Biochemist: Which surface of the target, a bacterial ABM domain-containing protein, does this nanobody cover?

Structural biologist: A patch of helices and neighbouring loops, where aromatic and aliphatic side chains lie among charged ones.

Biochemist: The target sequence is MDIPAGAIVREWSALVETARVDEYLTFMRDTTYDRYVAIDGNLGTHIHSRDLGDGRTEVRVLSHWRDEAAIRAFAGYDIQRPISYPDDDEFLLEHPQPVRHWTLR

The starting nanobody, numbered sequentially rather than by an antibody scheme, is QVQLVESGGGLVQAGGSLRLSCAASERLFRFYTMGWFRQAPGKEREFVAAITGGDDRTDYADSVKGRFTISRDNNKNTISLQMNSLKPEDTAVYYCAASDYFNLHPEPEYYQHWGQGTQVTVSS

Structural biologist: Its CDR1 lies against target F27, T31 and Y85, while CDR3 covers I39, A73, F74 and I83. All structures and outcomes here are computed predictions of the interface, not measurements.

Biochemist: Starting from that as the working design, does F102Y in CDR3 weaken binding?

Structural biologist: Yes, binding is predicted to weaken. Binder F102 rests against target R35, Y36, F74, I83 and Y85, with a main-chain hydrogen bond to F74. Tyrosine yields no reliable pose, so the cause is unclear.

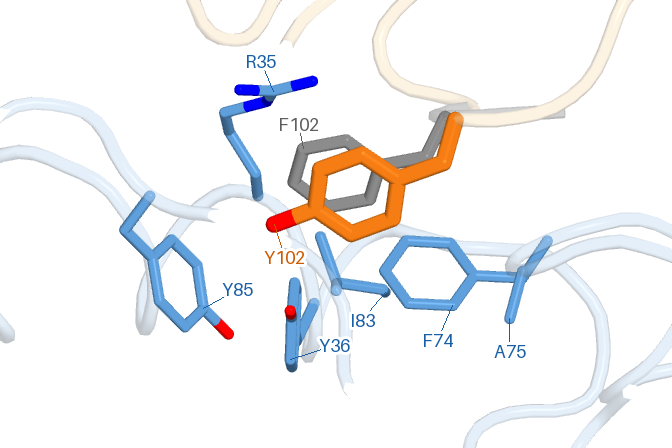
F102Y overlaid on the earlier pose near target F74, I83 and Y85, with the old side chain gray, the new orange and the target blue. Each close-up shows one of several predicted models, with close polar atoms joined by dashes; some don't hold up in repeat predictions, and the text doesn't count them.

Biochemist: How does F102W compare with the working design?

Structural biologist: It is predicted to bind worse. Again the pose is uncertain; the larger ring may not fit where phenylalanine does.

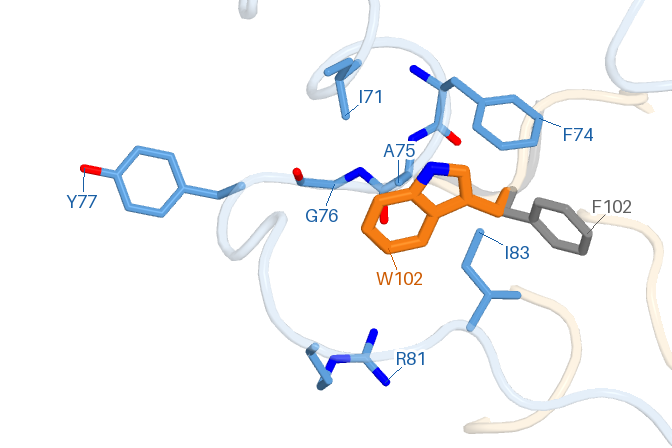
F102W overlaid on the earlier pose near target F74, Y77 and I83.

Biochemist: Is F31Y, in CDR1, worth keeping?

Structural biologist: Yes, predicted binding improves, so it enters the working design. The ring still touches target F27, T31 and Y85, and adds P86. Its main chain now hydrogen-bonds to R35 and its hydroxyl to D87, which probably outweighs binder F102 losing target Y36.

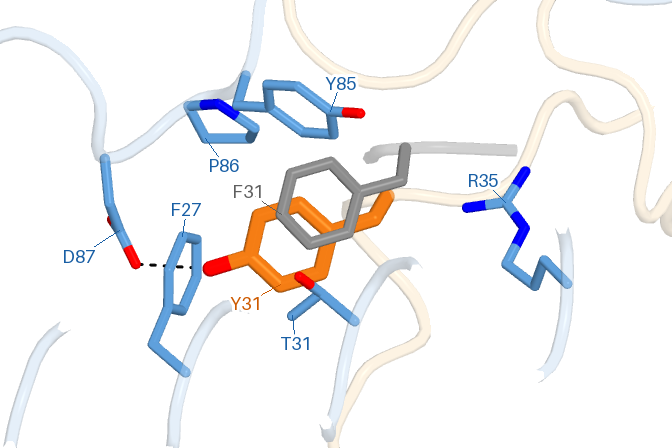
F31Y with target F27, T31, Y85 and D87.

Biochemist: Does G53P, in CDR2, make the binder stickier?

Structural biologist: Yes, stickier in the model, and it carries forward. Glycine only grazes target S84, whereas proline lies against Y85 and may stiffen the loop. The gain comes although binder R27 loses its salt bridge to target D30, and binder F102 leaves R35 and Y85.

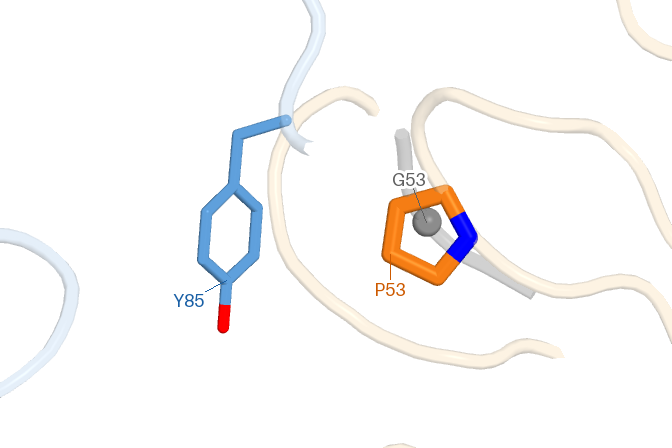
G53P with target Y85.

Biochemist: Does the S99M variant, in CDR3, bind less well?

Structural biologist: Yes, less well by prediction. Serine brushes target R35; methionine finds no lasting partner. Binder R27 gains a hydrogen bond to target D30, but binder P53 and N103 lose target Y85 and A75 respectively, suggesting the extra bulk shifts the loops.

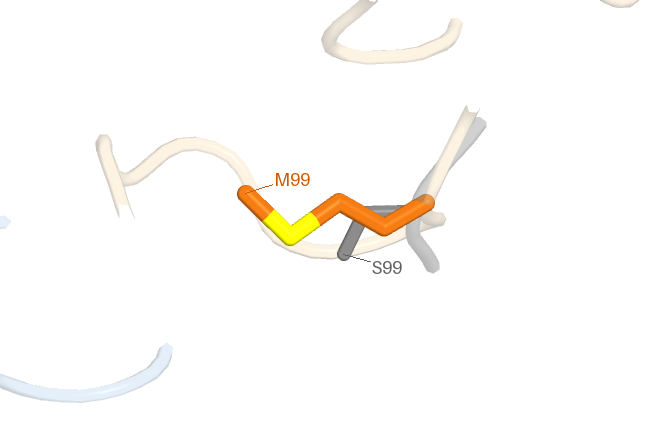
S99M, with no target residue close enough to draw.

Biochemist: Where does Y101N, in CDR3, leave binding?

Structural biologist: Far worse, as modelled, with no dependable pose. Tyrosine covers target I39, A73 and F74, a hydrophobic patch that a small polar amide presumably cannot fill.

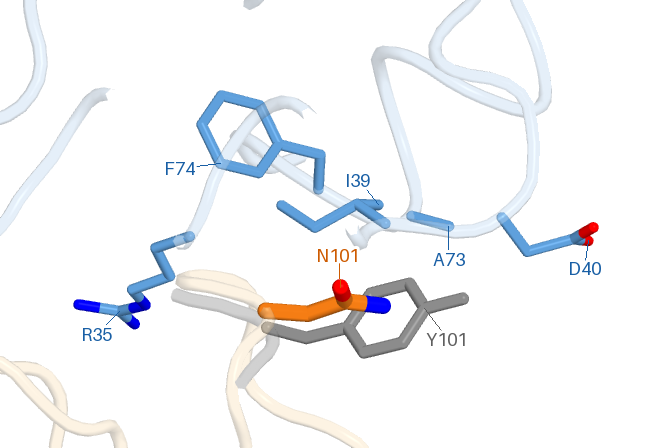
Y101N with target I39, A73 and F74.

Biochemist: Would Y101F be worth adopting?

Structural biologist: No, predicted binding declines. Phenylalanine touches the same target I39, A73 and F74, so the contacts don't explain it, though the hydroxyl seems to matter.

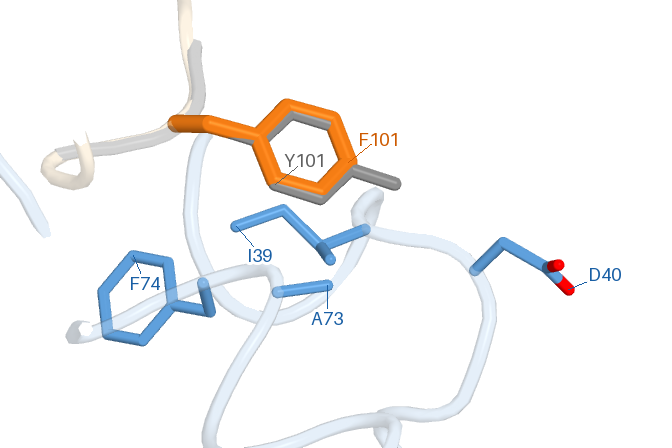
Y101F with target I39, D40, A73 and F74.

Biochemist: Is the binder stickier with L28T in CDR1 plus F102Y?

Structural biologist: Yes, it is predicted to be, and both join the working design. By now neither leucine nor threonine at 28 holds the target steadily. Y102 keeps target F74 and I83, adds Y85 and hydrogen-bonds to the S84 backbone, as does binder G54. F102Y alone fared worse in the starting design, so either L28T or the earlier mutations may make the difference.

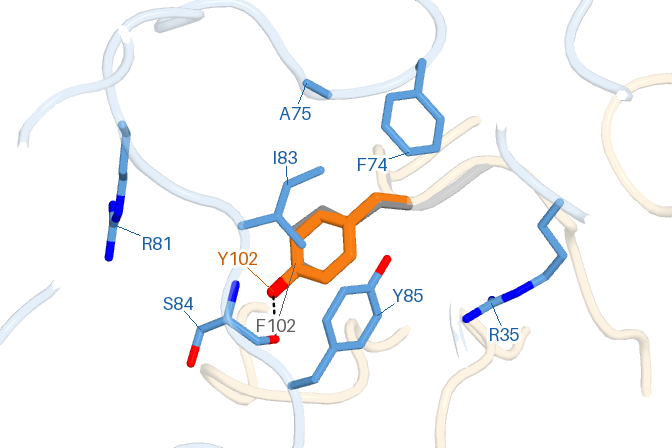
F102Y with target F74, I83, S84 and Y85.

Biochemist: Does D100P, in CDR3, weaken binding?

Structural biologist: No, modelled binding strengthens, and the mutation stays. Aspartate touches target R35 alone; proline also reaches A38 and I39, plausibly suiting their nonpolar surface. Binder T28 gains target T31 and binder Y31 gains packing against R35, although binder D55 loses its salt bridge to R81 and Y102 its bond to S84.

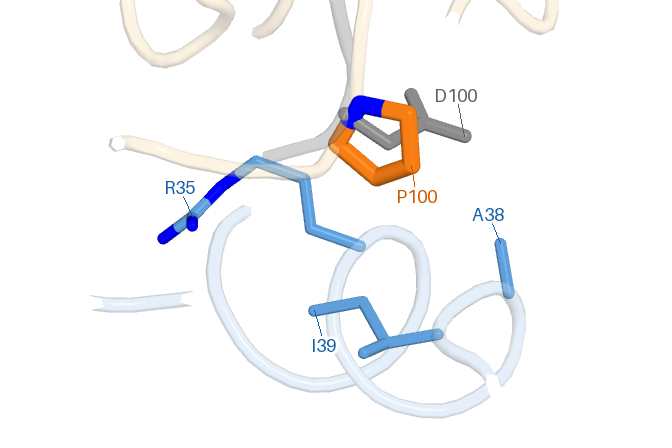
D100P with target R35, A38 and I39.

Biochemist: How does Y101V compare?

Structural biologist: It is predicted to bind far worse, without a trustworthy pose. In this working design, Y101 also hydrogen-bonds to the backbone of target D40. Valine is hydrophobic, but probably too short for the patch, and lacks the hydroxyl.

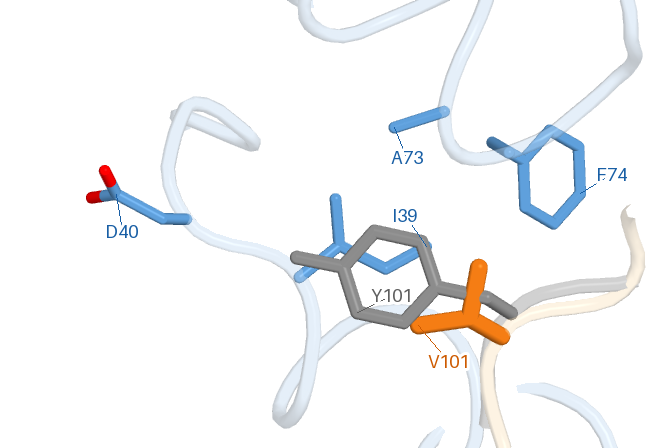
Y101V with target I39, D40, A73 and F74.

Biochemist: Are G54L, in CDR2, and Y102T worth keeping together?

Structural biologist: No, predicted binding falls steeply. Glycine skims target S84, Y85 and P86, while leucine presses against I83, S84 and Y85. Threonine adds a hydrogen bond to the F74 backbone but gives up I83 and Y85. Binder P100 and Q112 also gain bonds, to target R35 and A38. Losing the ring may outweigh all that, but neither mutation is isolated.

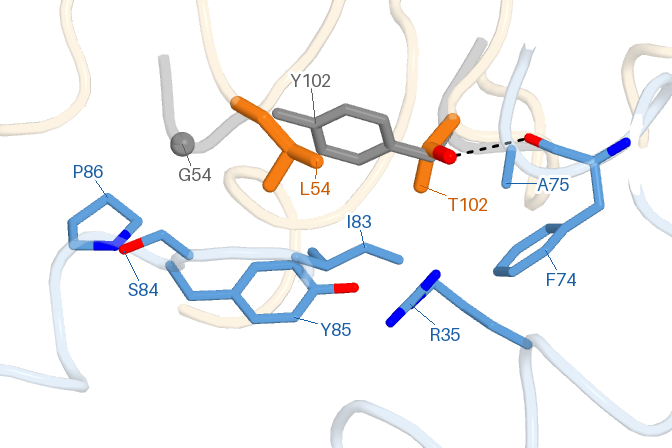
G54L and Y102T with target F74, I83, S84 and Y85.

Biochemist: Does Y32F, in CDR1, with Y102T make it stickier?

Structural biologist: No, less sticky in the prediction. Either ring at 32 lies against target R35. T102 again adds a bond to F74 and keeps I83 this time, but loses Y85, while binder R27 gains a salt bridge to target D87. Threonine is the shared suspect, though Y32F could contribute.

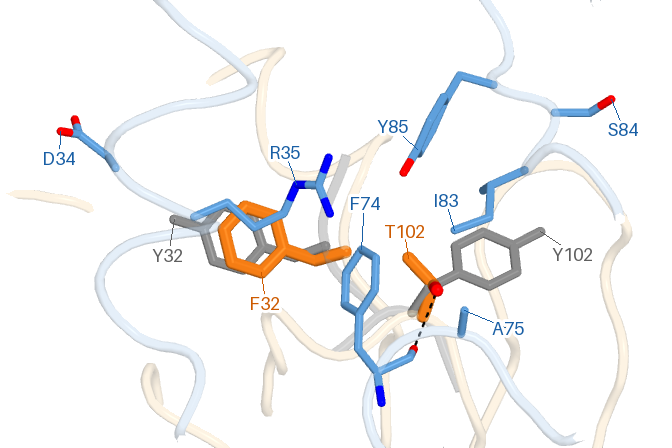
Y32F and Y102T with target R35, F74, I83 and Y85.

Biochemist: Does the Y31W variant bind less well?

Structural biologist: Yes, far less well, as computed. Tyrosine touches target F27, T31, R35, Y85, P86 and D87, hydrogen-bonding to the last. Tryptophan retains only Y85, and binder T28 loses target T31. The indole seems too bulky for this site.

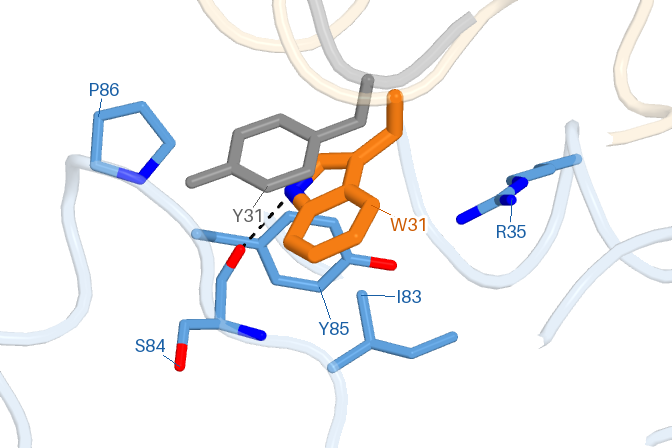
Y31W, with the old binder overlaid on the new pose, near target R35, Y85 and P86.

Biochemist: And how does Y101S compare?

Structural biologist: Its predicted binding is far worse, and the pose is unresolved. Serine has a hydroxyl, but no ring to cover target I39, A73 and F74, and probably cannot reach D40.

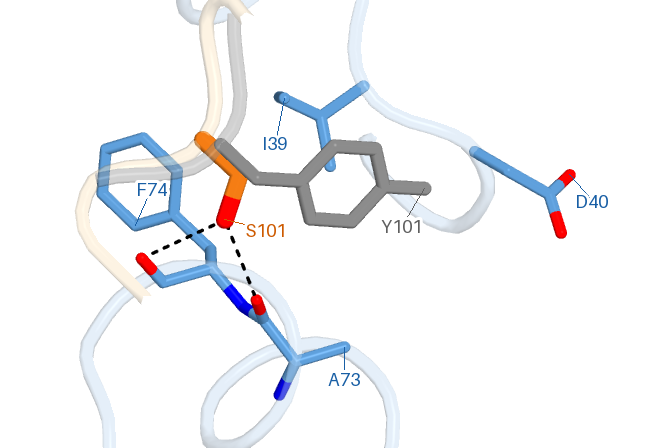
Y101S with target I39, D40, A73 and F74.

Biochemist: Is Y31G worth adopting?

Structural biologist: No, expected binding declines. The ring's packing and its bond to target D87 vanish, leaving a main-chain hydrogen bond to R35, and binder Y102 loses target Y85. An empty site apparently costs less than an overfilled one.

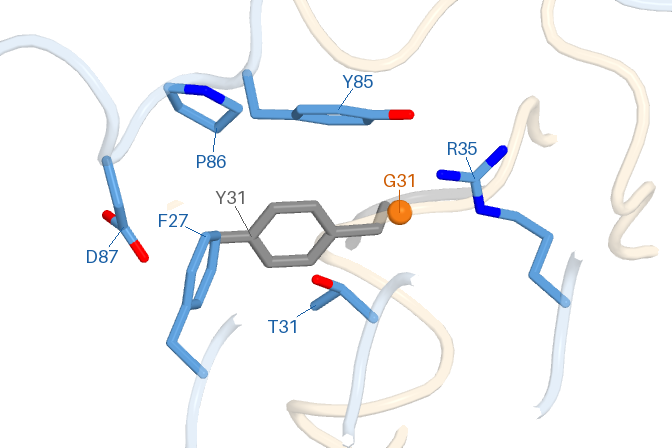
Y31G with target F27, T31, R35, Y85 and D87.

Biochemist: Do Y101R and Y102M together make it stickier?

Structural biologist: No, far less sticky by prediction, with no credible pose. Flexible chains, one charged, replace the rings on either side of target F74. Both may suit that hydrophobic surface poorly, but their effects can't be separated.

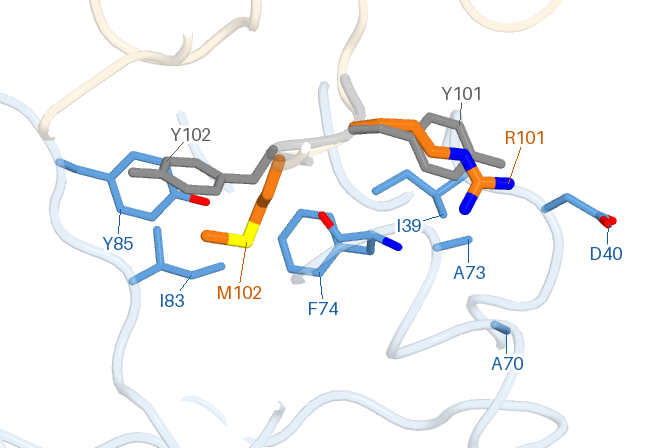
Y101R and Y102M overlaid on the earlier pose near target I39, F74, I83 and Y85.

Biochemist: Does G54A with Y101V weaken binding?

Structural biologist: Yes, greatly, in the prediction. No firm pose emerges to show how alanine meets target S84, Y85 and P86. Y101V alone does comparable damage, so this says little about G54A.

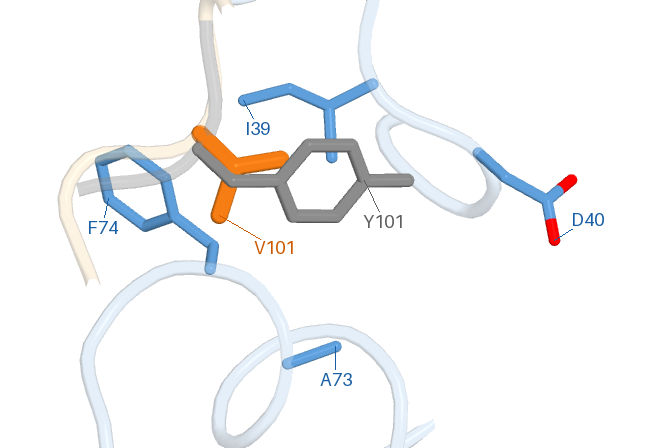
Y101V overlaid on the earlier pose near target I39, D40, A73 and F74.

Biochemist: Which design comes out best overall?

Structural biologist: The one carrying L28T, F31Y, G53P, D100P and F102Y, with a confidently modelled interface and far better predicted binding than the start. Its sequence is QVQLVESGGGLVQAGGSLRLSCAASERTFRYYTMGWFRQAPGKEREFVAAITPGDDRTDYADSVKGRFTISRDNNKNTISLQMNSLKPEDTAVYYCAASPYYNLHPEPEYYQHWGQGTQVTVSS

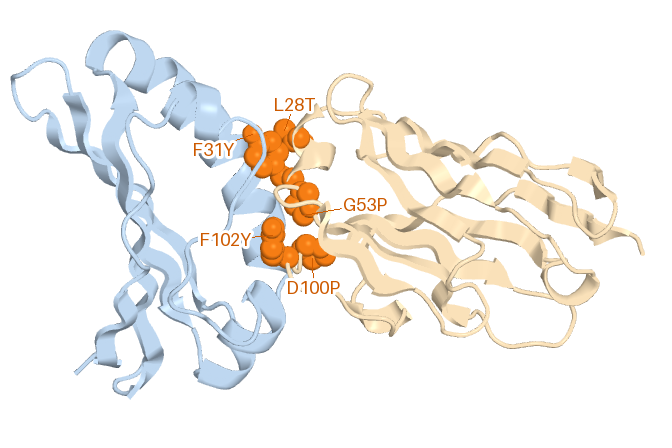
The final complex, with the target pale blue, the binder pale orange and the changed side chains as orange spheres.

Biochemist: So what does this target want from a binder?

Structural biologist: The predictions favor tyrosine at binder 101, covering target I39, A73 and F74 and bonding to D40, and tyrosine at 31, packed among F27, T31 and Y85 and bonding to D87. At 102 they favor a six-membered aromatic ring against F74, I83 and Y85, with tyrosine succeeding only alongside other mutations. Prolines at 53 and 100 add compact nonpolar contacts.

Around these, binder R30 pairs with target D87, while binder residues 102, 103 and 105 hydrogen-bond to the backbone of A73 and F74. The predictions argue against every replacement tried at 101, tryptophan at 31 or 102, glycine at 31, methionine at 99 and, less certainly, removing the ring at 102.